# Side-chain chemistry of an antibody interface with a pyrin domain-containing protein

A surface that mixes acidic, basic and exposed aromatic side chains asks a binder to pair charges of both signs while also covering nonpolar rings. A largely helical site on a pyrin domain-containing protein from Percomorphaceae poses this problem to an antibody Fv. All structures and outcomes here are computed rather than measured, and real binding may differ.

Target, possibly one domain of the protein: MTSACTITEAIADILEDLSEQNFEKFRHLLLDRRTNPRIKRGRVEGKNFLGVTEVMVSTFTEDGALTVTEELLRKIGLNAEANHLGKMCFELKYWT

Starting Fv: VH: QVQLQQWGAGLLKPSETLSLTCAVYGGSFGPSIFSWIRQPPGKGLEWIGEIFDTGGTLYNPSLKSRVTMSVDTSKNQFSLKVSSVTAADTAVYFCARGSGDLPGKSVWGKGTTVTVSS VL: QSVLTQPPSASGTPGQRVSISCSGSSSNIGRYFVWWYQQLPGTAPKLLIFANNKRPSGVPDRFSGSKSGTSASLAISGLRSEDEADYYCAADDRSSFSVVFGTGTKVTVL

Co-folded model of the target and the binder:
């Protein structure tokens, strides 16, 4: 597998490797966010990591989705995952 | 051009805490990822960890329980502490800066030799 | 624990091409970009290749990198005496959320 080429791909890559339990926590916390824009349950219900990534990017933009993903990962206690995601996106700047 | 200068105590006794500091000159402190890498005498490079200018960290799992990194943005500095040192921590310690803003920029300090007496 | 394996040495005469392999796994090289560093005797490492095959400004084009599957390679064409150094590959590793270096290759110019 080649490295992620975009922020969207980096988010999907991190979410793909979450345990089923942690992904369910992530989805729950995403729905429970109290700041606008909010995501309605029907947009993420039953979706895998790709579907959830697409909903976040369409809702928050790529940069917003990155920020939200890092925030939620930290709330689950997955700080290394959040920092690693931030690193991968930071390094993608060398591409462009 | 961005340059790094590093300093800290070079001779330690077992159980002491290693403390090293690295300062950024000739450019902005961030956005950046700062790293510490060590090299025992005659051996290869070992990544200790890294810290964002905003404070997030990643640590080598074999060292994580003993390692703390920090940034001081007001001084353009980042630091490494390694607690409970032993002879196995004897190495040259390098700081490094990865540029997030410009392709291919990477700069290393000159290294600090740290010896832990037996 | 070495995670990225390199040959301990490689040699050539001036003008020859020398290749250095870097063997990893699906958690590092198979997933993330590879970086190469040159360390001249008595000095700090210097970035030689980033993102598998890109050269920073100032690195001669006789240095090239490539990646296939879980392995990477650094090639030095037109070998010169100043290329005598230690060379290290590096990559991020997903399983440990860390950076792993290769074991290092000493290049000797004969």
């Amino acid at each position: 597998m080649t490295s992620a080429c975009t922020i969207t791909e980096a988010i999907a890559d991190i979410l793909e490797d979450l345990s089923e339990q942690n992904f369910e926590k992530f989805r729950h916390l995403l729905l429970d966010r109290r700041t606008n824009p909010r995501i309605k349950r029907g947009r993420v219900e039953g979706k895998n990591f790709l579907g959830v990534t697409e909903v976040m990017v369409s809702t928050f933009t790529e940069d917003g989705a990155l920020t939200v993903t890092e925030e939620l990962l930290r709330k689950i206690g997955l700080n290394a995952e959040a920092n690693h995601l931030g690193k991968m996106c930071f390094e993608l700047k060398y591409w462009t | 051009q961005v340059q790094l200068q590093q300093w800290g105590a070079g001779l330690l006794k077992p159980s002491e805490t290693l403390s090293l500091t690295c300062a950024v000159y000739g450019g902005s402190f961030g956005p950046s990822i700062f790293s510490w890498i060590r090299q025992p005498p005659g051996k290869g490079l070992e990544w200790i960890g890294e810290i964002f200018d905003t404070g997030g960290t990643l640590y080598n799992p074999s060292l994580k329980s003993r390692v703390t990194m920090s940034v001081d943005t007001s001084k353009n500095q980042f630091s490494l502490k390694v607690s409970s040192v032993t002879a196995a921590d004897t190495a040259v310690y390098f700081c490094a800066r990865g540029s997030g803003d410009l392709p291919g920029k990477s700069v290393w300090g000159k290294g600090t030799t740290v010896t832990v007496s037996s | 624990q070495s995670v990225l394996t390199q040959p301990p040495s490689a040699s050539g005469t001036p003008g020859q091409r020398v290749s250095i392999s870097c063997s990893g796994s699906s958690s590092n090289i198979g997933r993330y970009f590879v970086w190469w560093y040159q360390q001249l005797p008595g000095t700090a490492p210097k970035l030689l290749i980033f993102a598998n095959n890109k050269r920073p400004s100032g690195v001669p084009d006789r240095f090239s990198g490539s990646k296939s599957g879980t392995s990477a390679s650094l090639a030095i064409s037109g070998l010169r005496s100043e290329d005598e150094a230690d060379y290290y590959c590096a990559a991020d590793d997903r399983s440990s959320f860390s950076v792993v270096f290769g074991t290092g290759t000493k290049v000797t110019v004969l």

The prefixes H: and L: mark the binder's heavy and light chains, each numbered sequentially; unprefixed residues belong to the target. Initially, L:Arg31 and L:Arg94 meet the acidic patch of Asp13 and Asp17, H:Glu50 and L:Asp92 pair with Lys87, and H:Ile33 and L:Phe33 lie against Phe90 and Trp95, respectively. Each design is compared with the baseline, the best design so far.

## 1. H:S32G/H:I33T/L:R94Y

With these edits, predicted binding goes down sharply. In the baseline, L:Arg94 forms a salt bridge with Asp17 and a hydrogen bond to the Asp13 backbone, while H:Ile33 covers Lys87 and Phe90. The design cannot be placed reliably, so lost charge and reduced nonpolar surface are only plausible causes.

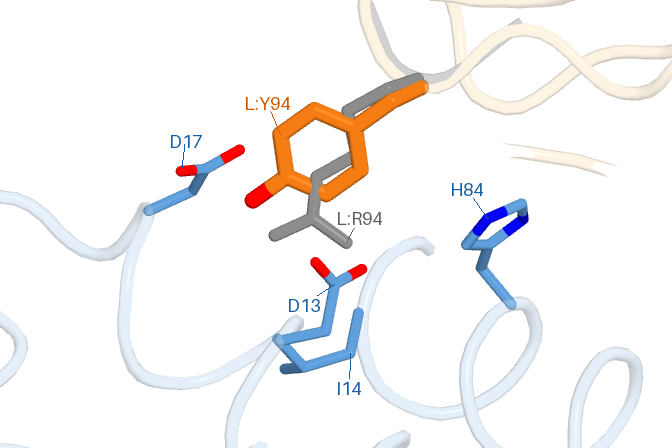
L:R94Y overlaid on the baseline pose near Asp13 and Asp17, with the old side chain gray, the new one orange and target residues blue. These views use one predicted model apiece and draw its polar contacts as dashes; the text follows the consensus of the predictions, so the two can differ.

## 2. H:F52Y/H:S99L/L:R31N

Relative to the baseline, this set is predicted to strongly disfavor complex formation. No dependable pose emerges. Neutral asparagine cannot reproduce the salt bridges of L:Arg31 with Asp13 and Asp17, but enlarging H:Phe52 beside Gly86 and Lys87, or H:Ser99 beside Phe90, may also contribute.

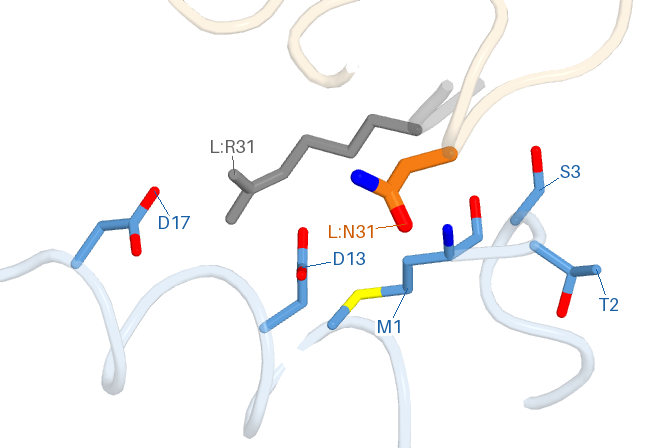
L:R31N overlaid on the baseline pose near Ser3, Asp13 and Asp17.

## 3. L:F33Y/L:V99D

The computed verdict on this pair is improved binding, and it becomes the baseline. Where L:Val99 only grazes Lys87, aspartate forms a salt bridge, plausibly suiting the lysine's positive charge. L:Tyr33 trades the phenylalanine's Trp95 contact for Thr2, Ser3 and Thr96. Hydrogen bonds to Ser3 and His84 are lost elsewhere, and neither edit can claim the gain alone.

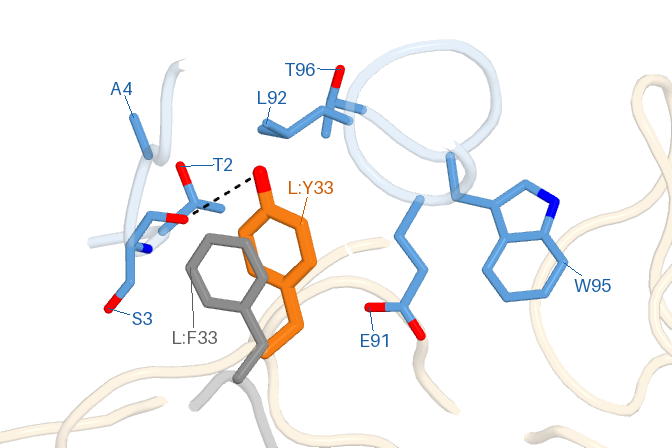
L:F33Y with Thr2, Ser3, Trp95 and Thr96.

## 4. H:I33Q/H:G56S/L:Y33F

Predicted binding stays about level, and the baseline stands. H:Gln33 keeps the isoleucine's Phe90 contact and hydrogen-bonds to Glu91, H:Ser56 bonds to Asn83, and the restored L:Phe33 turns to Leu92 and Trp95. These gains may be offset as H:Pro31 leaves Phe90 and Tyr94 and H:Glu50 approaches the like-charged Glu91.

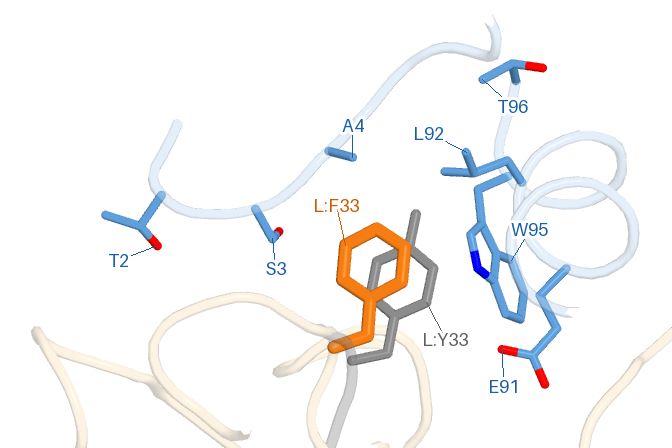
L:Y33F with Ser3, Leu92, Trp95 and Thr96.

## 5. H:G56M/H:G98D

This pair is expected to disfavor association. H:Met56 rests on Asn83 and Gly86, where glycine scarcely reaches, but nearby H:Leu58 loses Ala80 and His84. H:Asp98 replaces a glycine at the edge of Trp95 and finds no stable target partner, perhaps leaving its charge uncompensated.

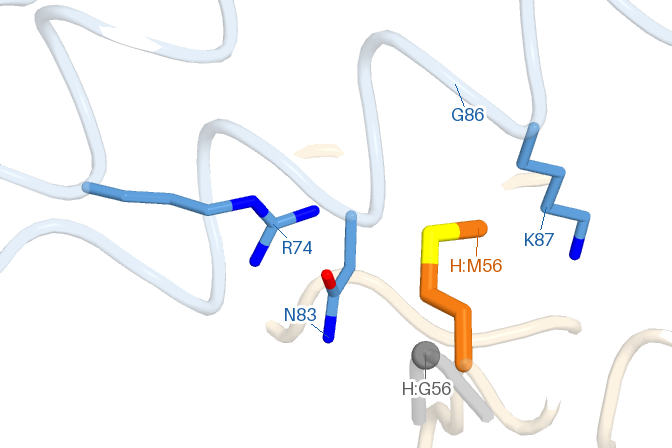
H:G56M with Asn83 and Gly86.

## 6. H:T57V/H:G100A/H:L102Y

The prediction is improved binding, and all three edits enter the baseline. H:Ala100 sits against Tyr94, which glycine only brushes, suggesting that a methyl group suits this ring. H:Val57 keeps the backbone hydrogen bond to Asn83, and H:Tyr102, like leucine, hardly meets Trp95. Since H:Pro31 and H:Phe52 lose aromatic contacts, the explanation is incomplete.

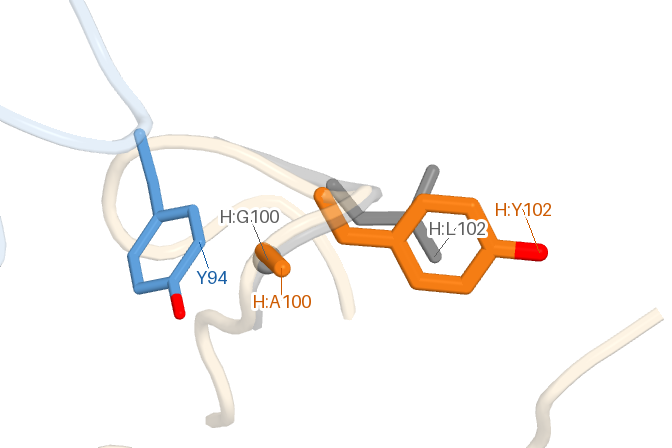
H:G100A/H:L102Y with Tyr94.

## 7. H:G98P/L:D93E/L:F97L

Modelled binding goes down with these edits. L:Leu97 retains the phenylalanine's contacts with Ala80, Glu81 and His84, while neither H:Pro98 nor L:Glu93 steadily engages the target. Proline may reshape CDR-H3 by restricting its backbone: H:Ser99 and H:Pro103 lose Trp95, and H:Ala100 loses Tyr94.

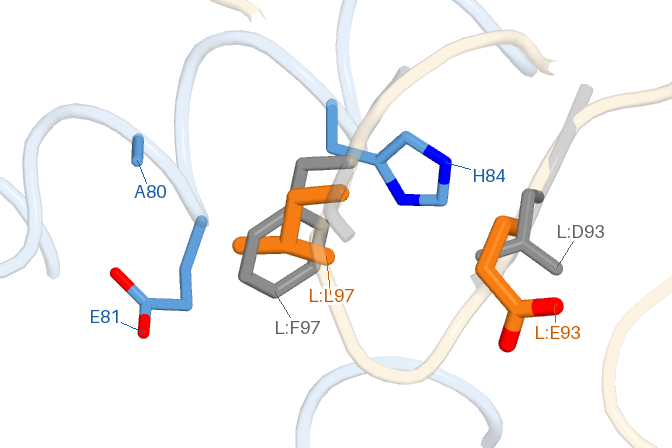
L:D93E/L:F97L with Ala80, Glu81 and His84.

## 8. H:G98P/L:D93E

Against the baseline, this pair is predicted to disfavor the complex. H:Pro98 lies against Trp95, but L:Glu93 gives up the aspartate's marginal His84 contact, and both L:Tyr32 and L:Asp92 leave Met88. A decline therefore does not require L:F97L.

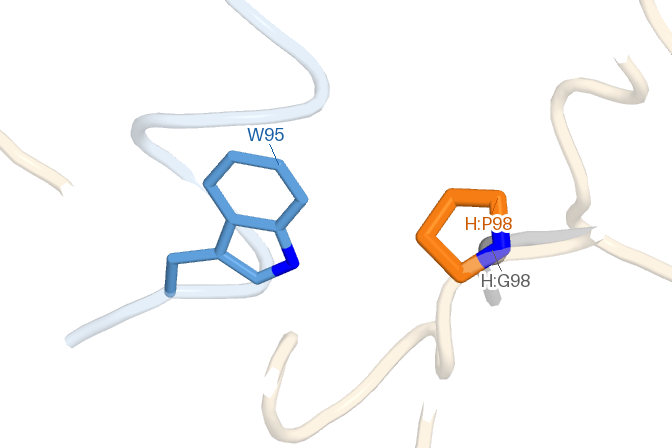
H:G98P with Trp95.

## 9. H:G98P/L:F97L

The modelled verdict is reduced binding. Leucine again preserves the local packing, but H:Ser99 loses its backbone hydrogen bond to Trp95 and H:Ala100 leaves Tyr94. New salt bridges from L:Arg31 to Glu16 and Asp17 apparently do not compensate.

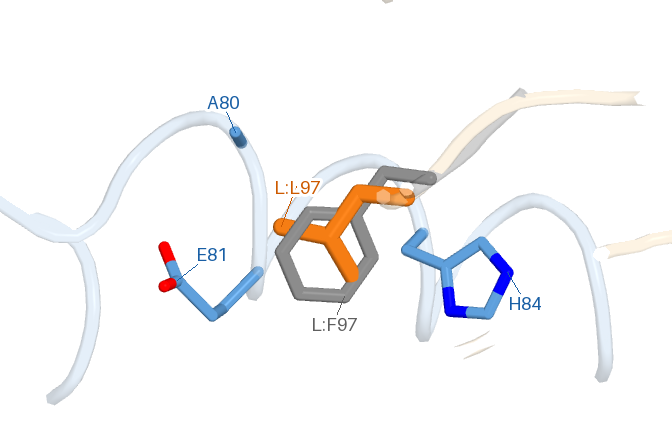
L:F97L with Ala80, Glu81 and His84.

## 10. H:T54N/H:G98P/L:F97L

Here predicted binding falls steeply. The losses at Tyr94 and Trp95 repeat those of design 9, and neither H:Thr54 nor its replacement holds a target contact. The contacts do not explain the larger drop.

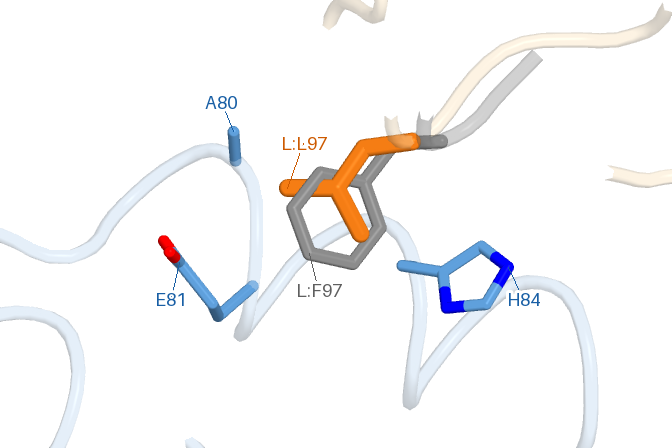
L:F97L beside Ala80, Glu81 and His84.

## 11. H:L58R/H:P103L/L:R94A

This combination is expected to strongly disfavor complex formation. Without a reliable pose, the causes remain conjectural. Alanine removes the salt bridge from L:Arg94 to Asp17, arginine brings positive charge near Lys87 where H:Leu58 covers Ala80, Asn83 and His84, and the H:Pro103 ring on Trp95 is replaced.

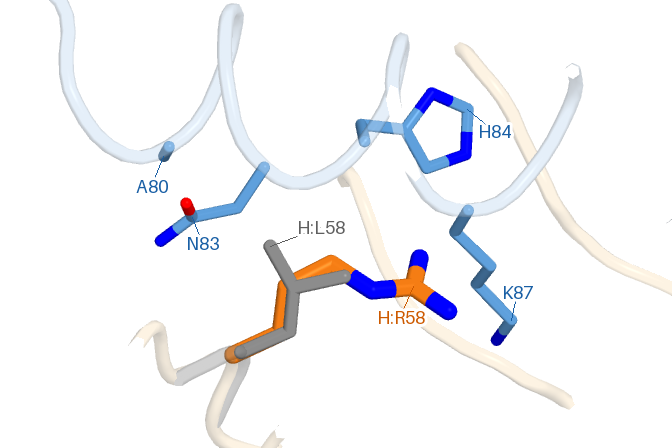
H:L58R overlaid on the baseline pose near Ala80, Asn83, His84 and Lys87.

## 12. H:T54N/L:F97L

The prediction is essentially unchanged binding, so the baseline is retained. H:Asn54 stays clear of the target, and L:Leu97 covers the same three residues as phenylalanine, suggesting that aromaticity is dispensable there. Design 10 differs only by H:G98P, which identifies proline as costly in that background.

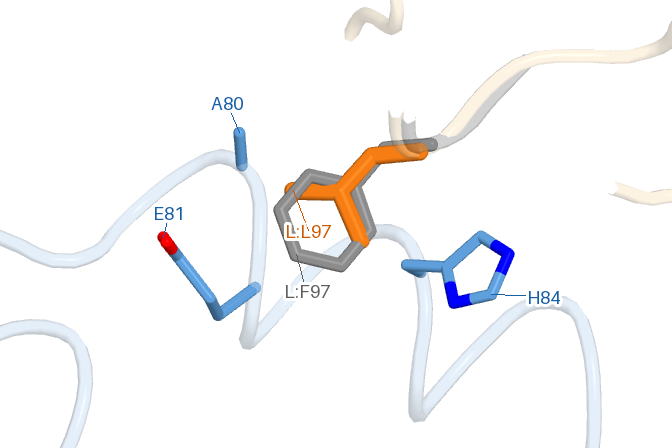
L:F97L near Ala80, Glu81 and His84.

## 13. H:P31F/H:S99L

Computed binding drops sharply with this pair. In the baseline, H:Pro31 skirts Phe90 and Tyr94, and H:Ser99 makes a backbone hydrogen bond to Trp95. Larger nonpolar residues may crowd this aromatic patch, although no trustworthy pose is available to confirm it.

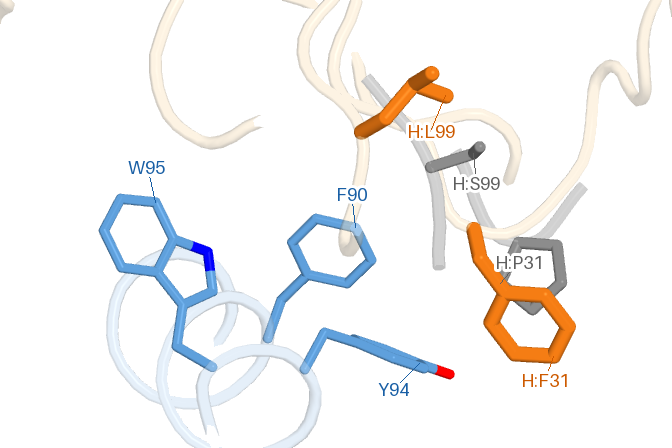
H:P31F/H:S99L with Phe90, Tyr94 and Trp95.

## 14. H:P31E/H:I33Y/L:F97Y

Relative to the baseline, these edits are predicted to disfavor association. H:Glu31 hydrogen-bonds to Tyr94, and H:Tyr33 extends beyond Phe90 to Lys87 and Trp95. However, L:Tyr97 loses Ala80 and H:Glu50 no longer lies snugly against Lys87, so the added contacts may come at the expense of existing fit.

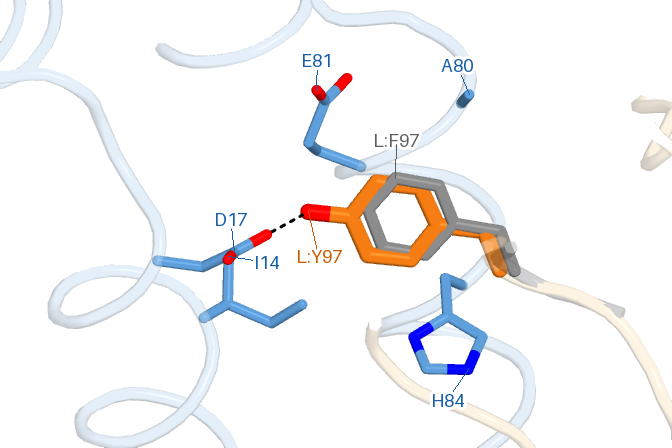
L:F97Y with Ala80, Glu81 and His84.

## 15. H:G98P/H:S106D/L:F97L

The computed verdict is improved binding, and this design becomes the baseline. H:Pro98 now rests on Phe90, the H:Ser99 backbone bond moves from Trp95 to Tyr94, and L:Leu97 keeps its usual partners. Only H:S106D separates this design from design 9, so it accounts for the reversal. Because H:Asp106 has no stable target contact, it probably acts indirectly, perhaps by positioning the proline-containing loop.

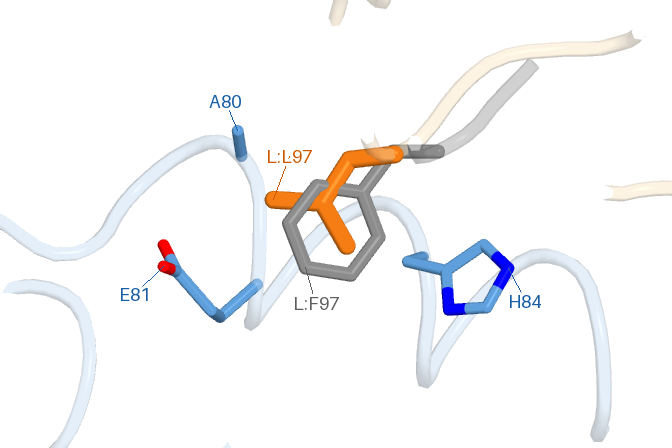
L:F97L alongside Ala80, Glu81 and His84.

## 16. H:P103V/L:Y32R

Predicted binding declines with these edits. Valine loses the close fit of H:Pro103 on Tyr94 and Trp95. L:Arg32 forms a salt bridge with Asp13 but gives up the tyrosine's His84 contact, while L:Arg31 loses its bridge to Asp17, possibly because the adjacent arginines compete.

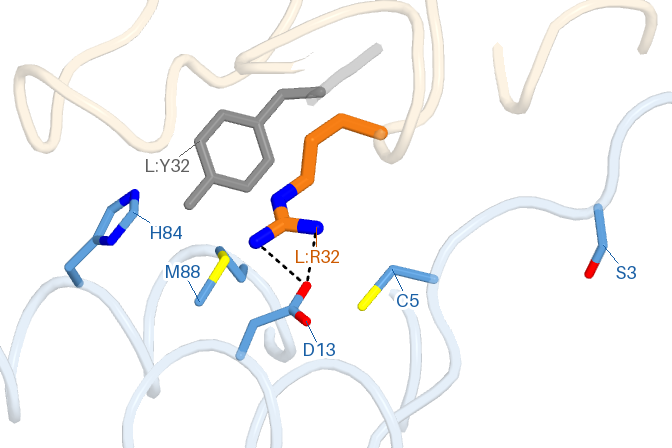
L:Y32R with Asp13, His84 and Met88.

## 17. H:I33Y/H:G56A/L:R31L

This set is expected to disfavor complex formation. H:Tyr33 adds a hydrogen bond to Glu91 and H:Ala56 reaches Asn83, but L:Leu31 merely brushes Ser3 where arginine pairs with Asp13 and Asp17. The lost salt bridges plausibly outweigh the additions.

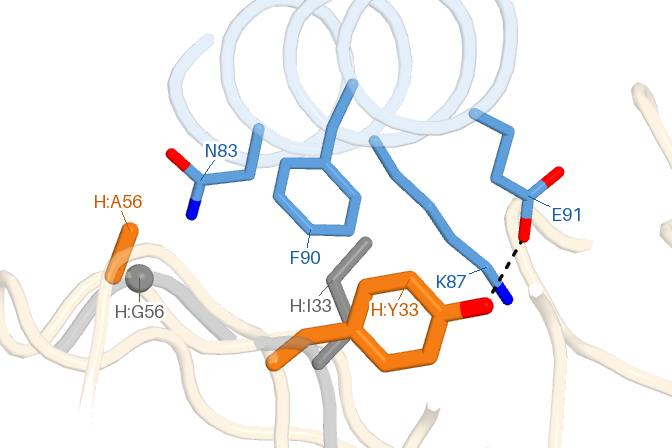
H:I33Y/H:G56A with Asn83, Lys87, Phe90 and Glu91.

## What the predictions favor

Design 15 is the best overall, with predicted binding far above that of the start. It carries H:T57V/H:G98P/H:G100A/H:L102Y/H:S106D and L:F33Y/L:F97L/L:V99D.

Final Fv: VH: QVQLQQWGAGLLKPSETLSLTCAVYGGSFGPSIFSWIRQPPGKGLEWIGEIFDTGGVLYNPSLKSRVTMSVDTSKNQFSLKVSSVTAADTAVYFCARPSADYPGKDVWGKGTTVTVSS VL: QSVLTQPPSASGTPGQRVSISCSGSSSNIGRYYVWWYQQLPGTAPKLLIFANNKRPSGVPDRFSGSKSGTSASLAISGLRSEDEADYYCAADDRSSLSDVFGTGTKVTVL

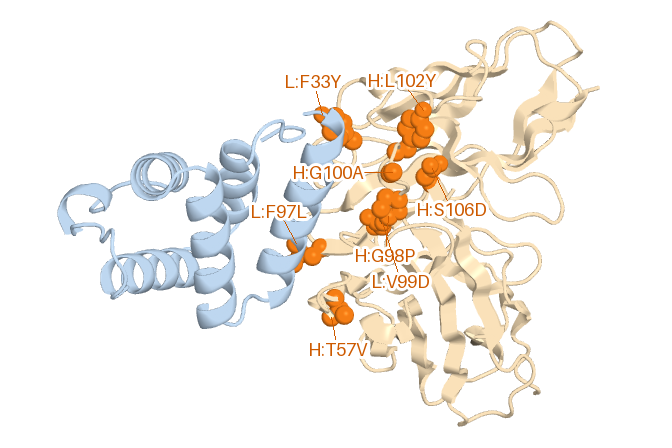
The whole final complex, with the target pale blue, the binder pale orange and side chains that differ from the start as orange spheres.

The predictions favor matched charges: L:Arg31 and L:Arg94 at the Asp13 and Asp17 patch, and H:Glu50, L:Asp92 and L:Asp99 around Lys87. Along the helix from Ala80 to Phe90, they favor nonpolar cover from H:Ile33, H:Phe52, H:Leu58 and either L:Leu97 or L:Phe97, with L:Tyr32 spanning Asp13 and His84.

The aromatic patch of Phe90, Tyr94 and Trp95 appears to suit L:Tyr33 and compact CDR-H3 residues, including H:Ser99 and H:Pro103. H:Pro98 is favored only in the company of H:Asp106. Designs that remove either light-chain arginine or put leucine in place of H:Ser99 consistently fare worse, although these edits are never isolated. Extra bulk or charge is likewise best avoided where its new contacts displace established ones.